# Substitutions in an antibody Fv modeled against a DUF6894 protein

The target is a DUF6894 domain-containing protein from Sphingomonadales.

Target sequence: MNRYFLHLHECGTVIEDAEGVEYASLAEAREFAVASARDVMAGEVLEGRLCLDCHIVITDDGATELARVNFRDALVVRGR

Starting Fv, with heavy (HC) and light (LC) chains each numbered sequentially: VH: EVQLQQSGTVLARPGASVKMSCEASGYIYKRVYMHWLKKRPGQGLEWIGTINLGSGWTSYNQRFKGKAKLTAVTSTSTAYMELSSLTNEDSAVYYCTRNSTTVALPGSLKYWGQGTTLTVSS VL: DIQMTQTTSSLSASLGDRVTISCRASQDYINYLTWYQQKPDGTVKLLIYYVSNLLSGVPSRFSGSGSGTDYSLTISNLEQEDVANYFCQQRYLYHYTFGGGTKLEIK

The predicted pose of the binder on its target:
Amino acid sequence: MNRYFLHLHECGTVIEDAEGVEYASLAEAREFAVASARDVMAGEVLEGRLCLDCHIVITDDGATELARVNFRDALVVRGR
Amino acid sequence: EVQLQQSGTVLARPGASVKMSCEASGYIYKRVYMHWLKKRPGQGLEWIGTINLGSGWTSYNQRFKGKAKLTAVTSTSTAYMELSSLTNEDSAVYYCTRNSTTVALPGSLKYWGQGTTLTVSS
Amino acid sequence: DIQMTQTTSSLSASLGDRVTISCRASQDYINYLTWYQQKPDGTVKLLIYYVSNLLSGVPSRFSGSGSGTDYSLTISNLEQEDVANYFCQQRYLYHYTFGGGTKLEIK
């Protein structure tokens, strides 16, 4: 188990994850970050809005960036 | 760390209305949600509804529409629940809860108030 | 709404025991299944999120598992501090439902 931090970057605002959570691997942390991005977007849709320019930065204890999840890449958007 | 402070015990008569509060510490951003729950003896928790503290957007359990009204004051980080037309069935402990600041815990209720006891009696 | 059922309302066990608390959903849904601990003083703590993920600071003797409609919380090597009420929670379309809880006592 390793401790990862998932920081949300939303329209110029950073919501830092000061608590961190443990996952067995970076791959698992990234899977949960994708699920979290989708959850945020689902809530926005219920309120009648959607911002695709957000992303989650995954870091270690030393704030080293290990991965990114762009909200746009977590969805398949159809229509014009 | 986020703390939720709920208003004190309420004694009320049938037919009355009551308004209770839940004040959150910490800052508010557009996706801070406060949830209200009902706990009666011998029963599990029931979700009453949710309010976005930043926008005032609400979502209700259909069973509580017309019974509960959720509002918020963003500048004081305080959510309110008003219960109307009280009956004995409204006697319960009411909790407020809030989502975590980390997006790793979607759908989870990390922060809980201490509960507000409402007793409705004639 | 999805109903969550915990058929065991109370459970008594000895220190060091392994116990399993069950939670059943009324329909099959892969979702954010969360387990909570409420201590006798009323304090509620989140133990497990997304079925099986331990929150940091939760002892490794706690574990969660399940899929579909059947989920469980397992506590290995019971300690006195584990005396509490345990309940599950799900969210579907931003609606929340809770299991009725299982009170754990140590004899």

All structures and binding effects below, however plausible, are computed rather than measured.

## Mutant 1

The modeled complex suggests that HC R to N at position 31 with W to N at position 57 loosens binding relative to the starting design. HC R31 forms a salt bridge with target E10 and rests against V40, whereas HC N31 has no lasting contact. HC N57 still meets target E47 but gives up L46. Asparagine probably lacks the reach of either original residue.

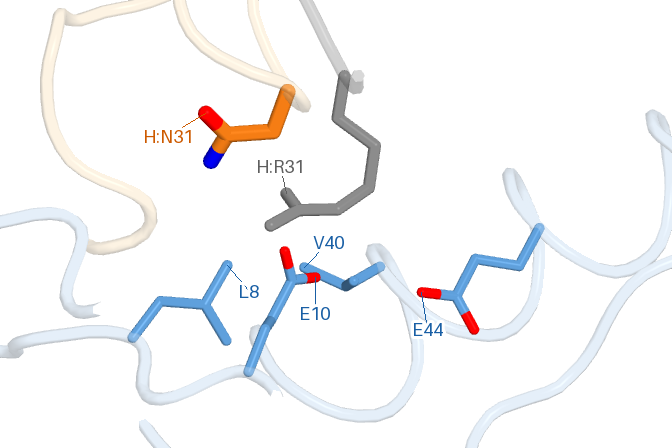
HC R (gray) to N (orange) at position 31, with target L8, E10, V40 and E44 in blue. In every panel, a dashed line is a polar contact in that particular model; some don't hold up in repeat predictions, and the text doesn't count them.

## Mutant 2

For HC Y to H at position 29 and R to K at position 31, with LC R to W at position 91, the prediction is worse binding. HC H29 still touches target I15, and HC K31 pairs with target E10 and E44. LC W91 replaces a salt bridge to target D39 with simple packing, and LC Y94 loses its hydrogen bond to that residue's backbone. Leaving this aspartate without its positive partner is a plausible cost.

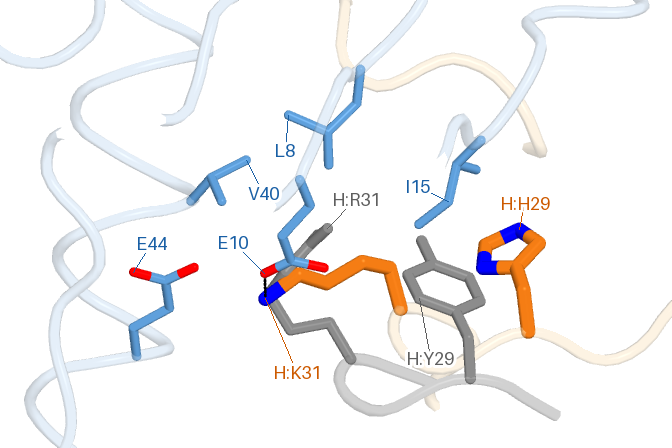
HC R to K at position 31 and Y to H at position 29, near target E10, I15 and E44.

## Mutant 3

When HC K to R at position 30, N to Y at position 52 and K to H at position 110 are introduced, the predicted complex is weaker. HC R30 keeps the salt bridge to target E10 but approaches the positive R49. HC Y52 still hydrogen-bonds to target E47, yet HC Y33 and W57 lose contacts there, perhaps through crowding. HC H110 forfeits the salt bridge to target E19.

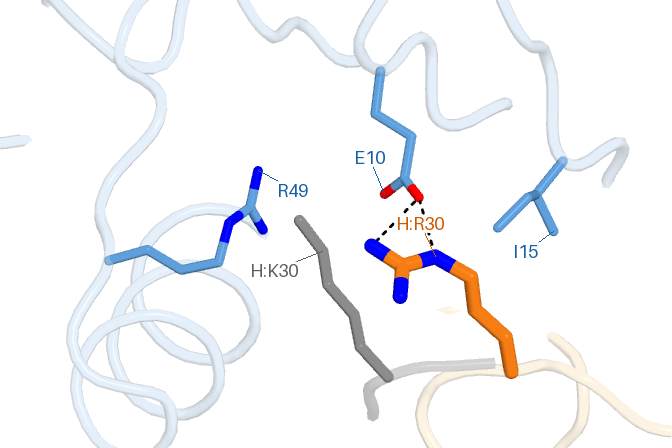
HC K to R at position 30, with the old binder superposed on the new pose, near target E10, I15 and R49.

## Mutant 4

Modeling suggests that HC A to Y at position 104 with K to N at position 110 loosens binding. HC Y104 keeps target V21 and adds D17, but HC N110 no longer engages target E19. The lost charge pair may outweigh the extra packing.

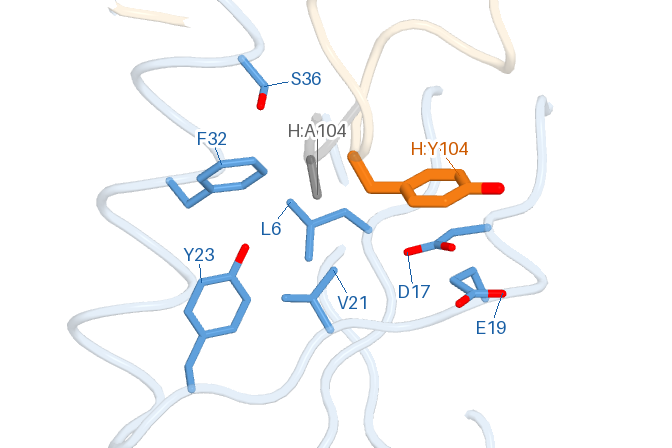
HC A to Y at position 104, near target D17, E19, V21 and F32.

## Mutant 5

For HC T to D at position 101 with T to S at position 102, better binding is predicted, and this mutant becomes the current lead. As before, HC position 101 only grazes target I15, and HC position 102 hydrogen-bonds to target D17. Elsewhere, HC R31 gains target L8, while HC V103 and LC Y94 each shed an interaction. These contacts do not explain the gain.

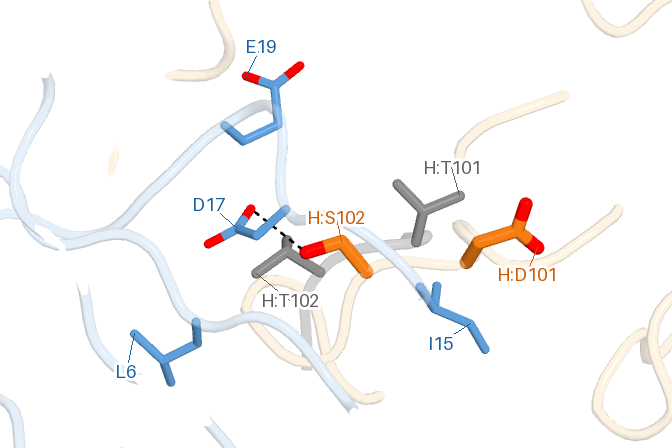
HC T to S at position 102 and T to D at position 101, near target I15 and D17.

## Mutant 6

When HC Y to R at position 33 and LC Y to W at position 32 are introduced, the predicted complex is tighter, and both carry forward. HC R33 turns a hydrogen bond with target E47 into a salt bridge and also bonds to the G43 backbone, so a long cation appears to suit this acidic helix. LC position 32 shifts from target D39 to the nonpolar F32 and A35. Either substitution could supply the gain.

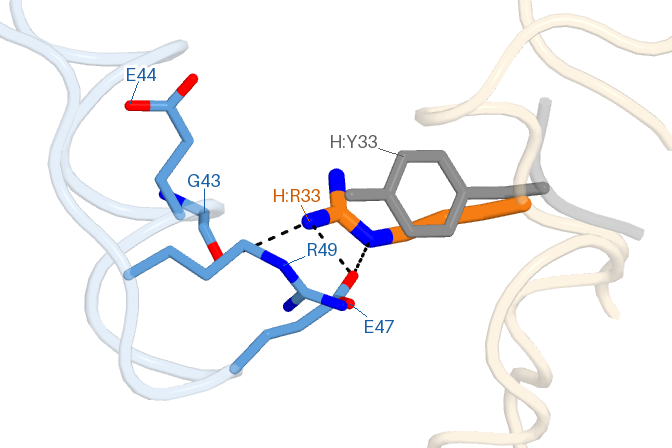
HC Y to R at position 33, near target G43, E44, E47 and R49.

## Mutant 7

The model suggests that HC A to G at position 104, with LC N to D at position 53 and L to Y at position 55, loosens binding versus the current lead. HC position 104 remains only marginally engaged. LC D53 drops a hydrogen bond to the target E22 backbone, and its charge may be unwelcome beside this acidic stretch. LC Y55 gains a hydrogen bond to target E19, but LC S56 loses its bonds there.

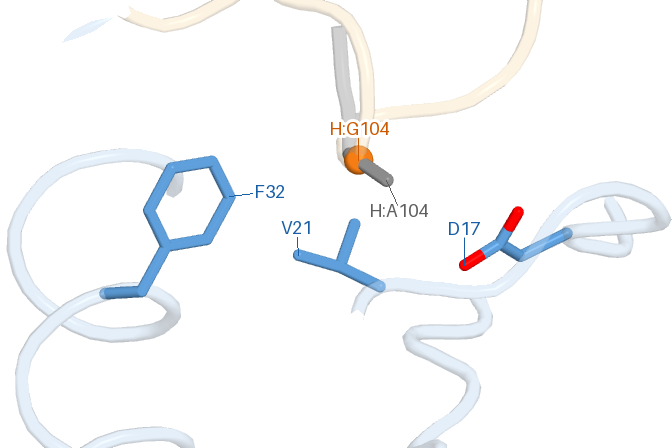
HC A to G at position 104, near target D17, V21 and F32.

## Mutant 8

For HC K to R at position 30 and P to V at position 106, with LC Y to I at position 29 and H to L at position 95, better binding is expected. This becomes the current lead. HC K30 only brushes target E10 in the preceding lead, whereas HC R30 forms a salt bridge with it, despite nearby target R49. HC position 106 moves from target F32 and D39 to V40, and HC A104 takes up target F32. Neither LC position holds a steady contact, and individual contributions are unresolved.

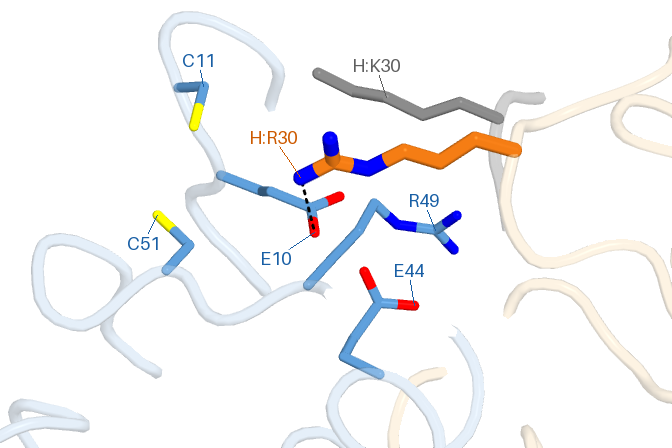
HC K to R at position 30, near target E10, E44 and R49.

## Mutant 9

When HC A to P at position 104 and LC Y to L at position 94 are introduced, predicted binding is about the same, and the current lead stays. HC P104 adds target L6 and D17 to F32. LC L94 retains target A42 and L46 but loses G43 and the hydrogen bonds to D39. Gains and losses may cancel.

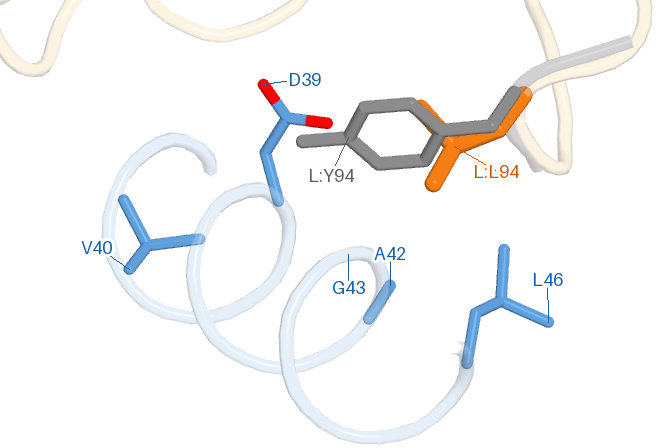
LC Y to L at position 94, near target D39, A42, G43 and L46.

## Mutant 10

The modeled complex suggests that HC R to K at position 30 with LC Y to L at position 94 loosens binding. HC K30 preserves the salt bridge to target E10, while LC L94 again gives up target D39. Comparison with mutant 9 suggests that arginine is preferable at HC position 30, or that HC P104 compensates there for the missing tyrosine.

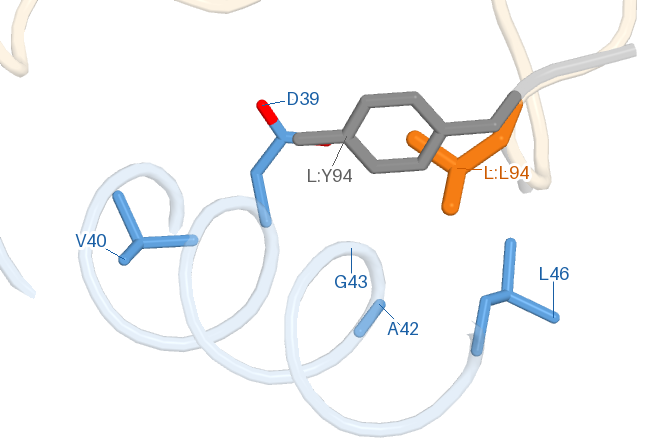
LC Y to L at position 94, beside target D39, V40, A42 and L46.

## Mutant 11

For HC W to E at position 57 with LC Y to F at position 94, the prediction is worse binding. HC E57 abandons target L46 and sets a negative charge beside E47, which probably repels it. LC F94 preserves the ring's packing but has no hydroxyl to bond with target D39.

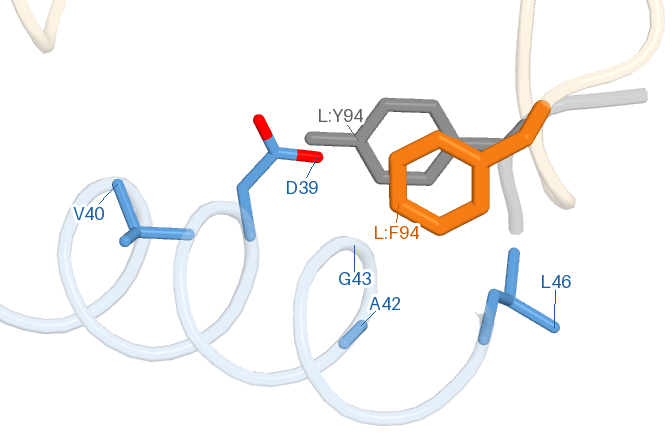
LC Y to F at position 94, near target D39, A42, G43 and L46.

## Mutant 12

With HC Y to F at position 29 and A to L at position 104, computed binding is essentially unchanged, so neither is kept. HC F29 loses target I15 and the hydrogen bond to E10. HC L104 extends beyond target F32 to L6, D17, E19 and G20, but HC V103 withdraws from target L8 and I56. The added bulk may mostly redistribute packing.

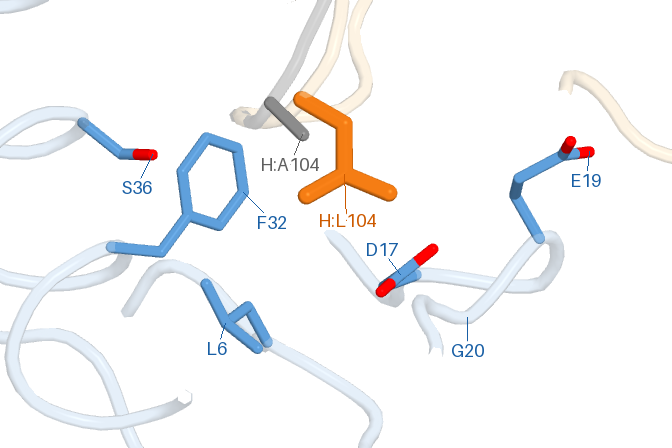
HC A to L at position 104, near target L6, D17, E19, G20 and F32.

## Mutant 13

Modeling suggests that HC R to K at position 33 and K to S at position 110, with LC Y to D at position 49 and Y to T at position 94, greatly loosens binding. HC K33 keeps target E47 but not G43 or E44, and HC S110 releases target E19. LC D49 leaves target V21, and LC T94 retains only target L46. The large decline probably reflects accumulated losses of charge pairing and aromatic packing.

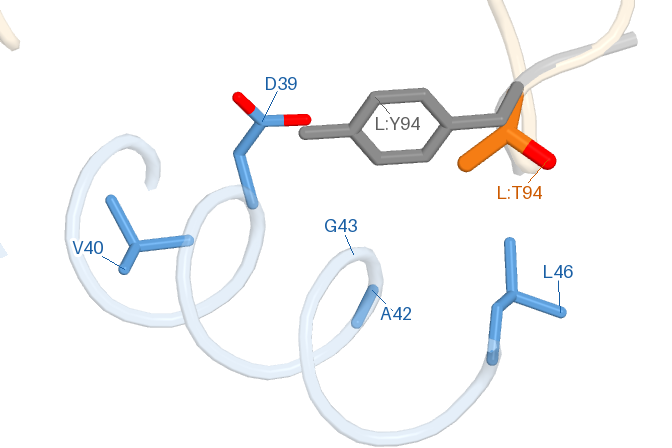
LC Y to T at position 94, near target D39, G43 and L46.

## Mutant 14

For HC Y to S at position 29, with LC R to H at position 91, L to N at position 93 and Y to D at position 94, worse binding is expected. HC S29 reaches neither target E10 nor I15, and LC position 93 stays peripheral. LC H91 offers target D39 a hydrogen bond in place of a salt bridge, while LC D94 touches only target L46. A more negative loop probably suits this acidic helix poorly.

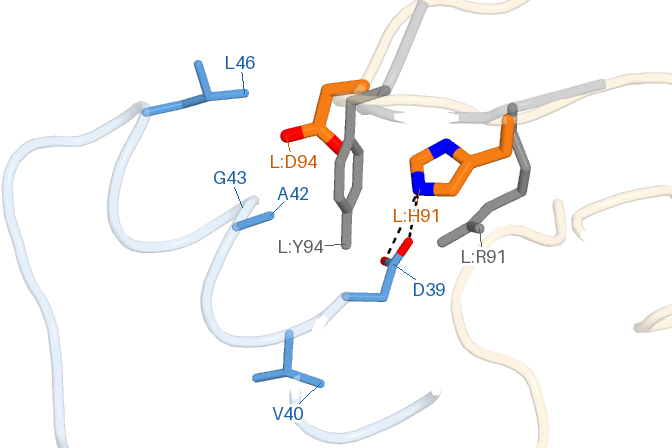
LC Y to D at position 94 and R to H at position 91, near target D39 and L46.

## Mutant 15

When HC V to S at position 32 is introduced with LC W to R at position 32 and L to S at position 93, the predicted complex is tighter. This becomes the current lead. LC R32 exchanges packing against target A35 and D39 for a salt bridge to that aspartate, joining LC R91. Neither serine has a stable target contact, so the new charge pair is the likeliest cause, though it is not tested alone.

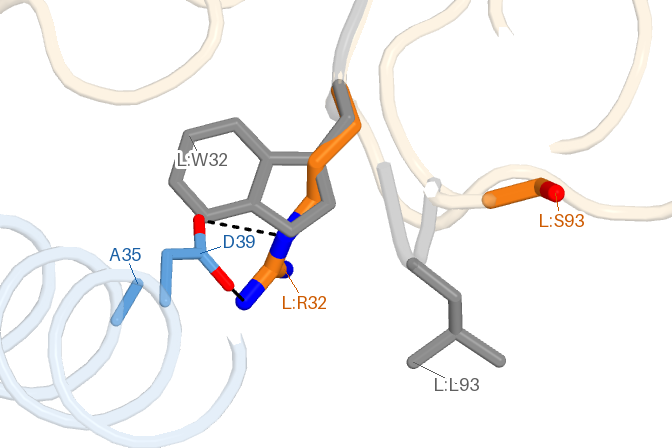
LC W to R at position 32 and L to S at position 93, near target A35 and D39.

## Mutant 16

The model suggests that HC Y to S at position 29 and V to L at position 103, with LC S to K at position 56, loosens binding. HC S29 again loses target E10 and I15. HC L103 keeps the hydrophobic target cluster of L6, L8, V40 and I56 but misses S36. LC K56 retains a backbone hydrogen bond with target E19 without adding a salt bridge. The missing tyrosine is the most evident candidate cause.

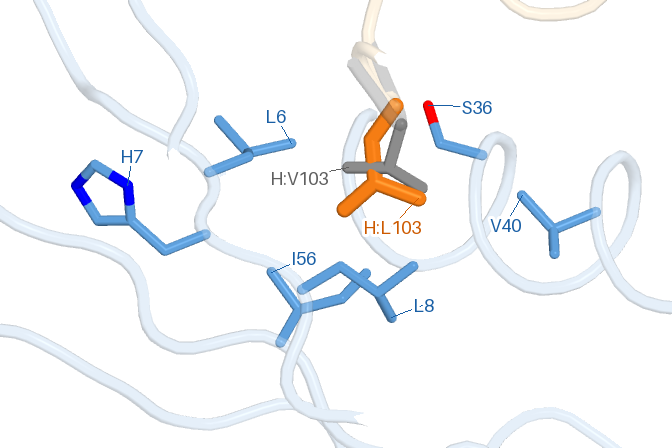
HC V to L at position 103, near target L6, L8, S36, V40 and I56.

## Mutant 17

For LC Y to F at position 49 with R to K at position 91, the prediction is far worse binding. LC F49 lies against target V21 and F32 just as tyrosine does, but LC K91 loses the salt bridge to target D39. This suggests that arginine's reach and geometry matter beyond its charge, although a role for the lost hydroxyl is not excluded.

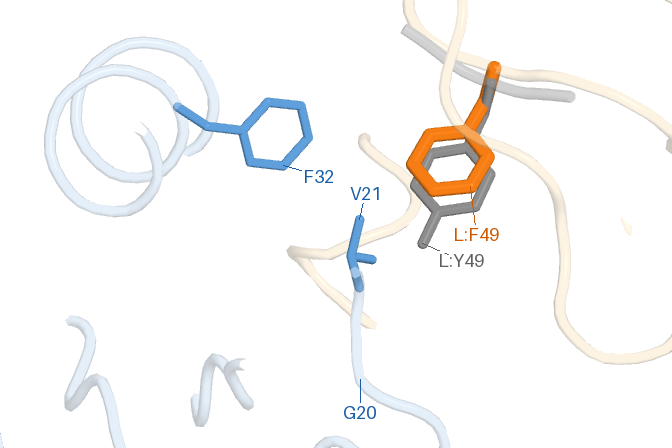
LC Y to F at position 49, near target G20, V21 and F32.

## Mutant 18

When HC Y to L at position 29 is combined with LC Y to E at position 49, Y to T at position 50 and N to T at position 53, the predicted complex is much weaker. HC L29 and LC T53 lose hydrogen bonds to target E10 and Y23, respectively. LC E49 leaves target V21 and F32, and LC T50 keeps target F32 but not A35. Stripping aromatic cover from this nonpolar patch is probably costly.

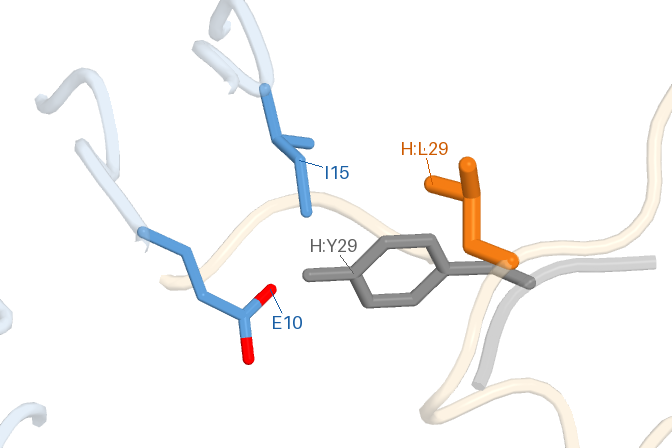
HC Y to L at position 29, near target E10 and I15.

## Final design and target preferences

Mutant 15 is the best design overall, with a confidently modeled interface and far better predicted binding than the start. It accumulates the substitutions of mutants 5, 6, 8 and 15.

Final sequence: VH: EVQLQQSGTVLARPGASVKMSCEASGYIYRRSRMHWLKKRPGQGLEWIGTINLGSGWTSYNQRFKGKAKLTAVTSTSTAYMELSSLTNEDSAVYYCTRNSDSVALVGSLKYWGQGTTLTVSS VL: DIQMTQTTSSLSASLGDRVTISCRASQDIINRLTWYQQKPDGTVKLLIYYVSNLLSGVPSRFSGSGSGTDYSLTISNLEQEDVANYFCQQRYSYLYTFGGGTKLEIK

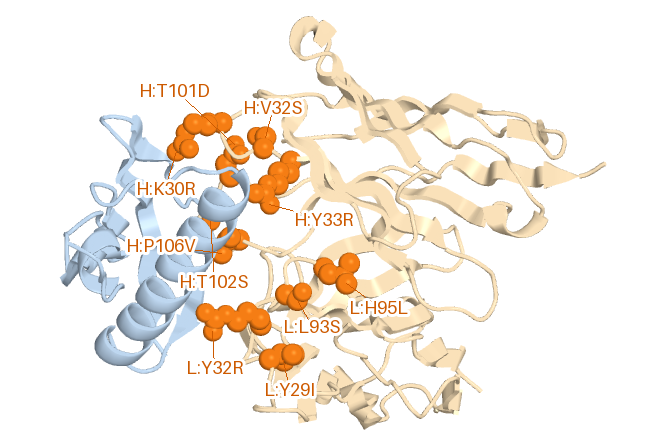
The final complex, with the target pale blue, the binder pale orange and side chains that differ from the start as orange spheres.

The predictions favor a binder that combines hydrophobic packing with arginines facing the target's acids: LC R32 and R91 at target D39, HC R30 at target E10 and E44, and HC R33 at target E47. For packing, they favor compact nonpolar residues, with HC V103 against target L6, L8, V40 and I56 and HC V106 alongside. Aromatics suit the surrounding surface, with LC Y49 and Y50 over target V21, F32 and A35, HC W57 and LC Y94 at target L46, and HC Y29 at target E10 and I15.

Because every mutant combines substitutions, preferences at single positions remain inferences. The predictions argue against shrinking these aromatics, adding acids at HC position 57 or LC positions 49, 53 and 94, removing HC R31 or K110, and replacing LC R91, even with lysine. Extra bulk at HC position 104 adds contacts but brings no predicted gain in the combinations tried.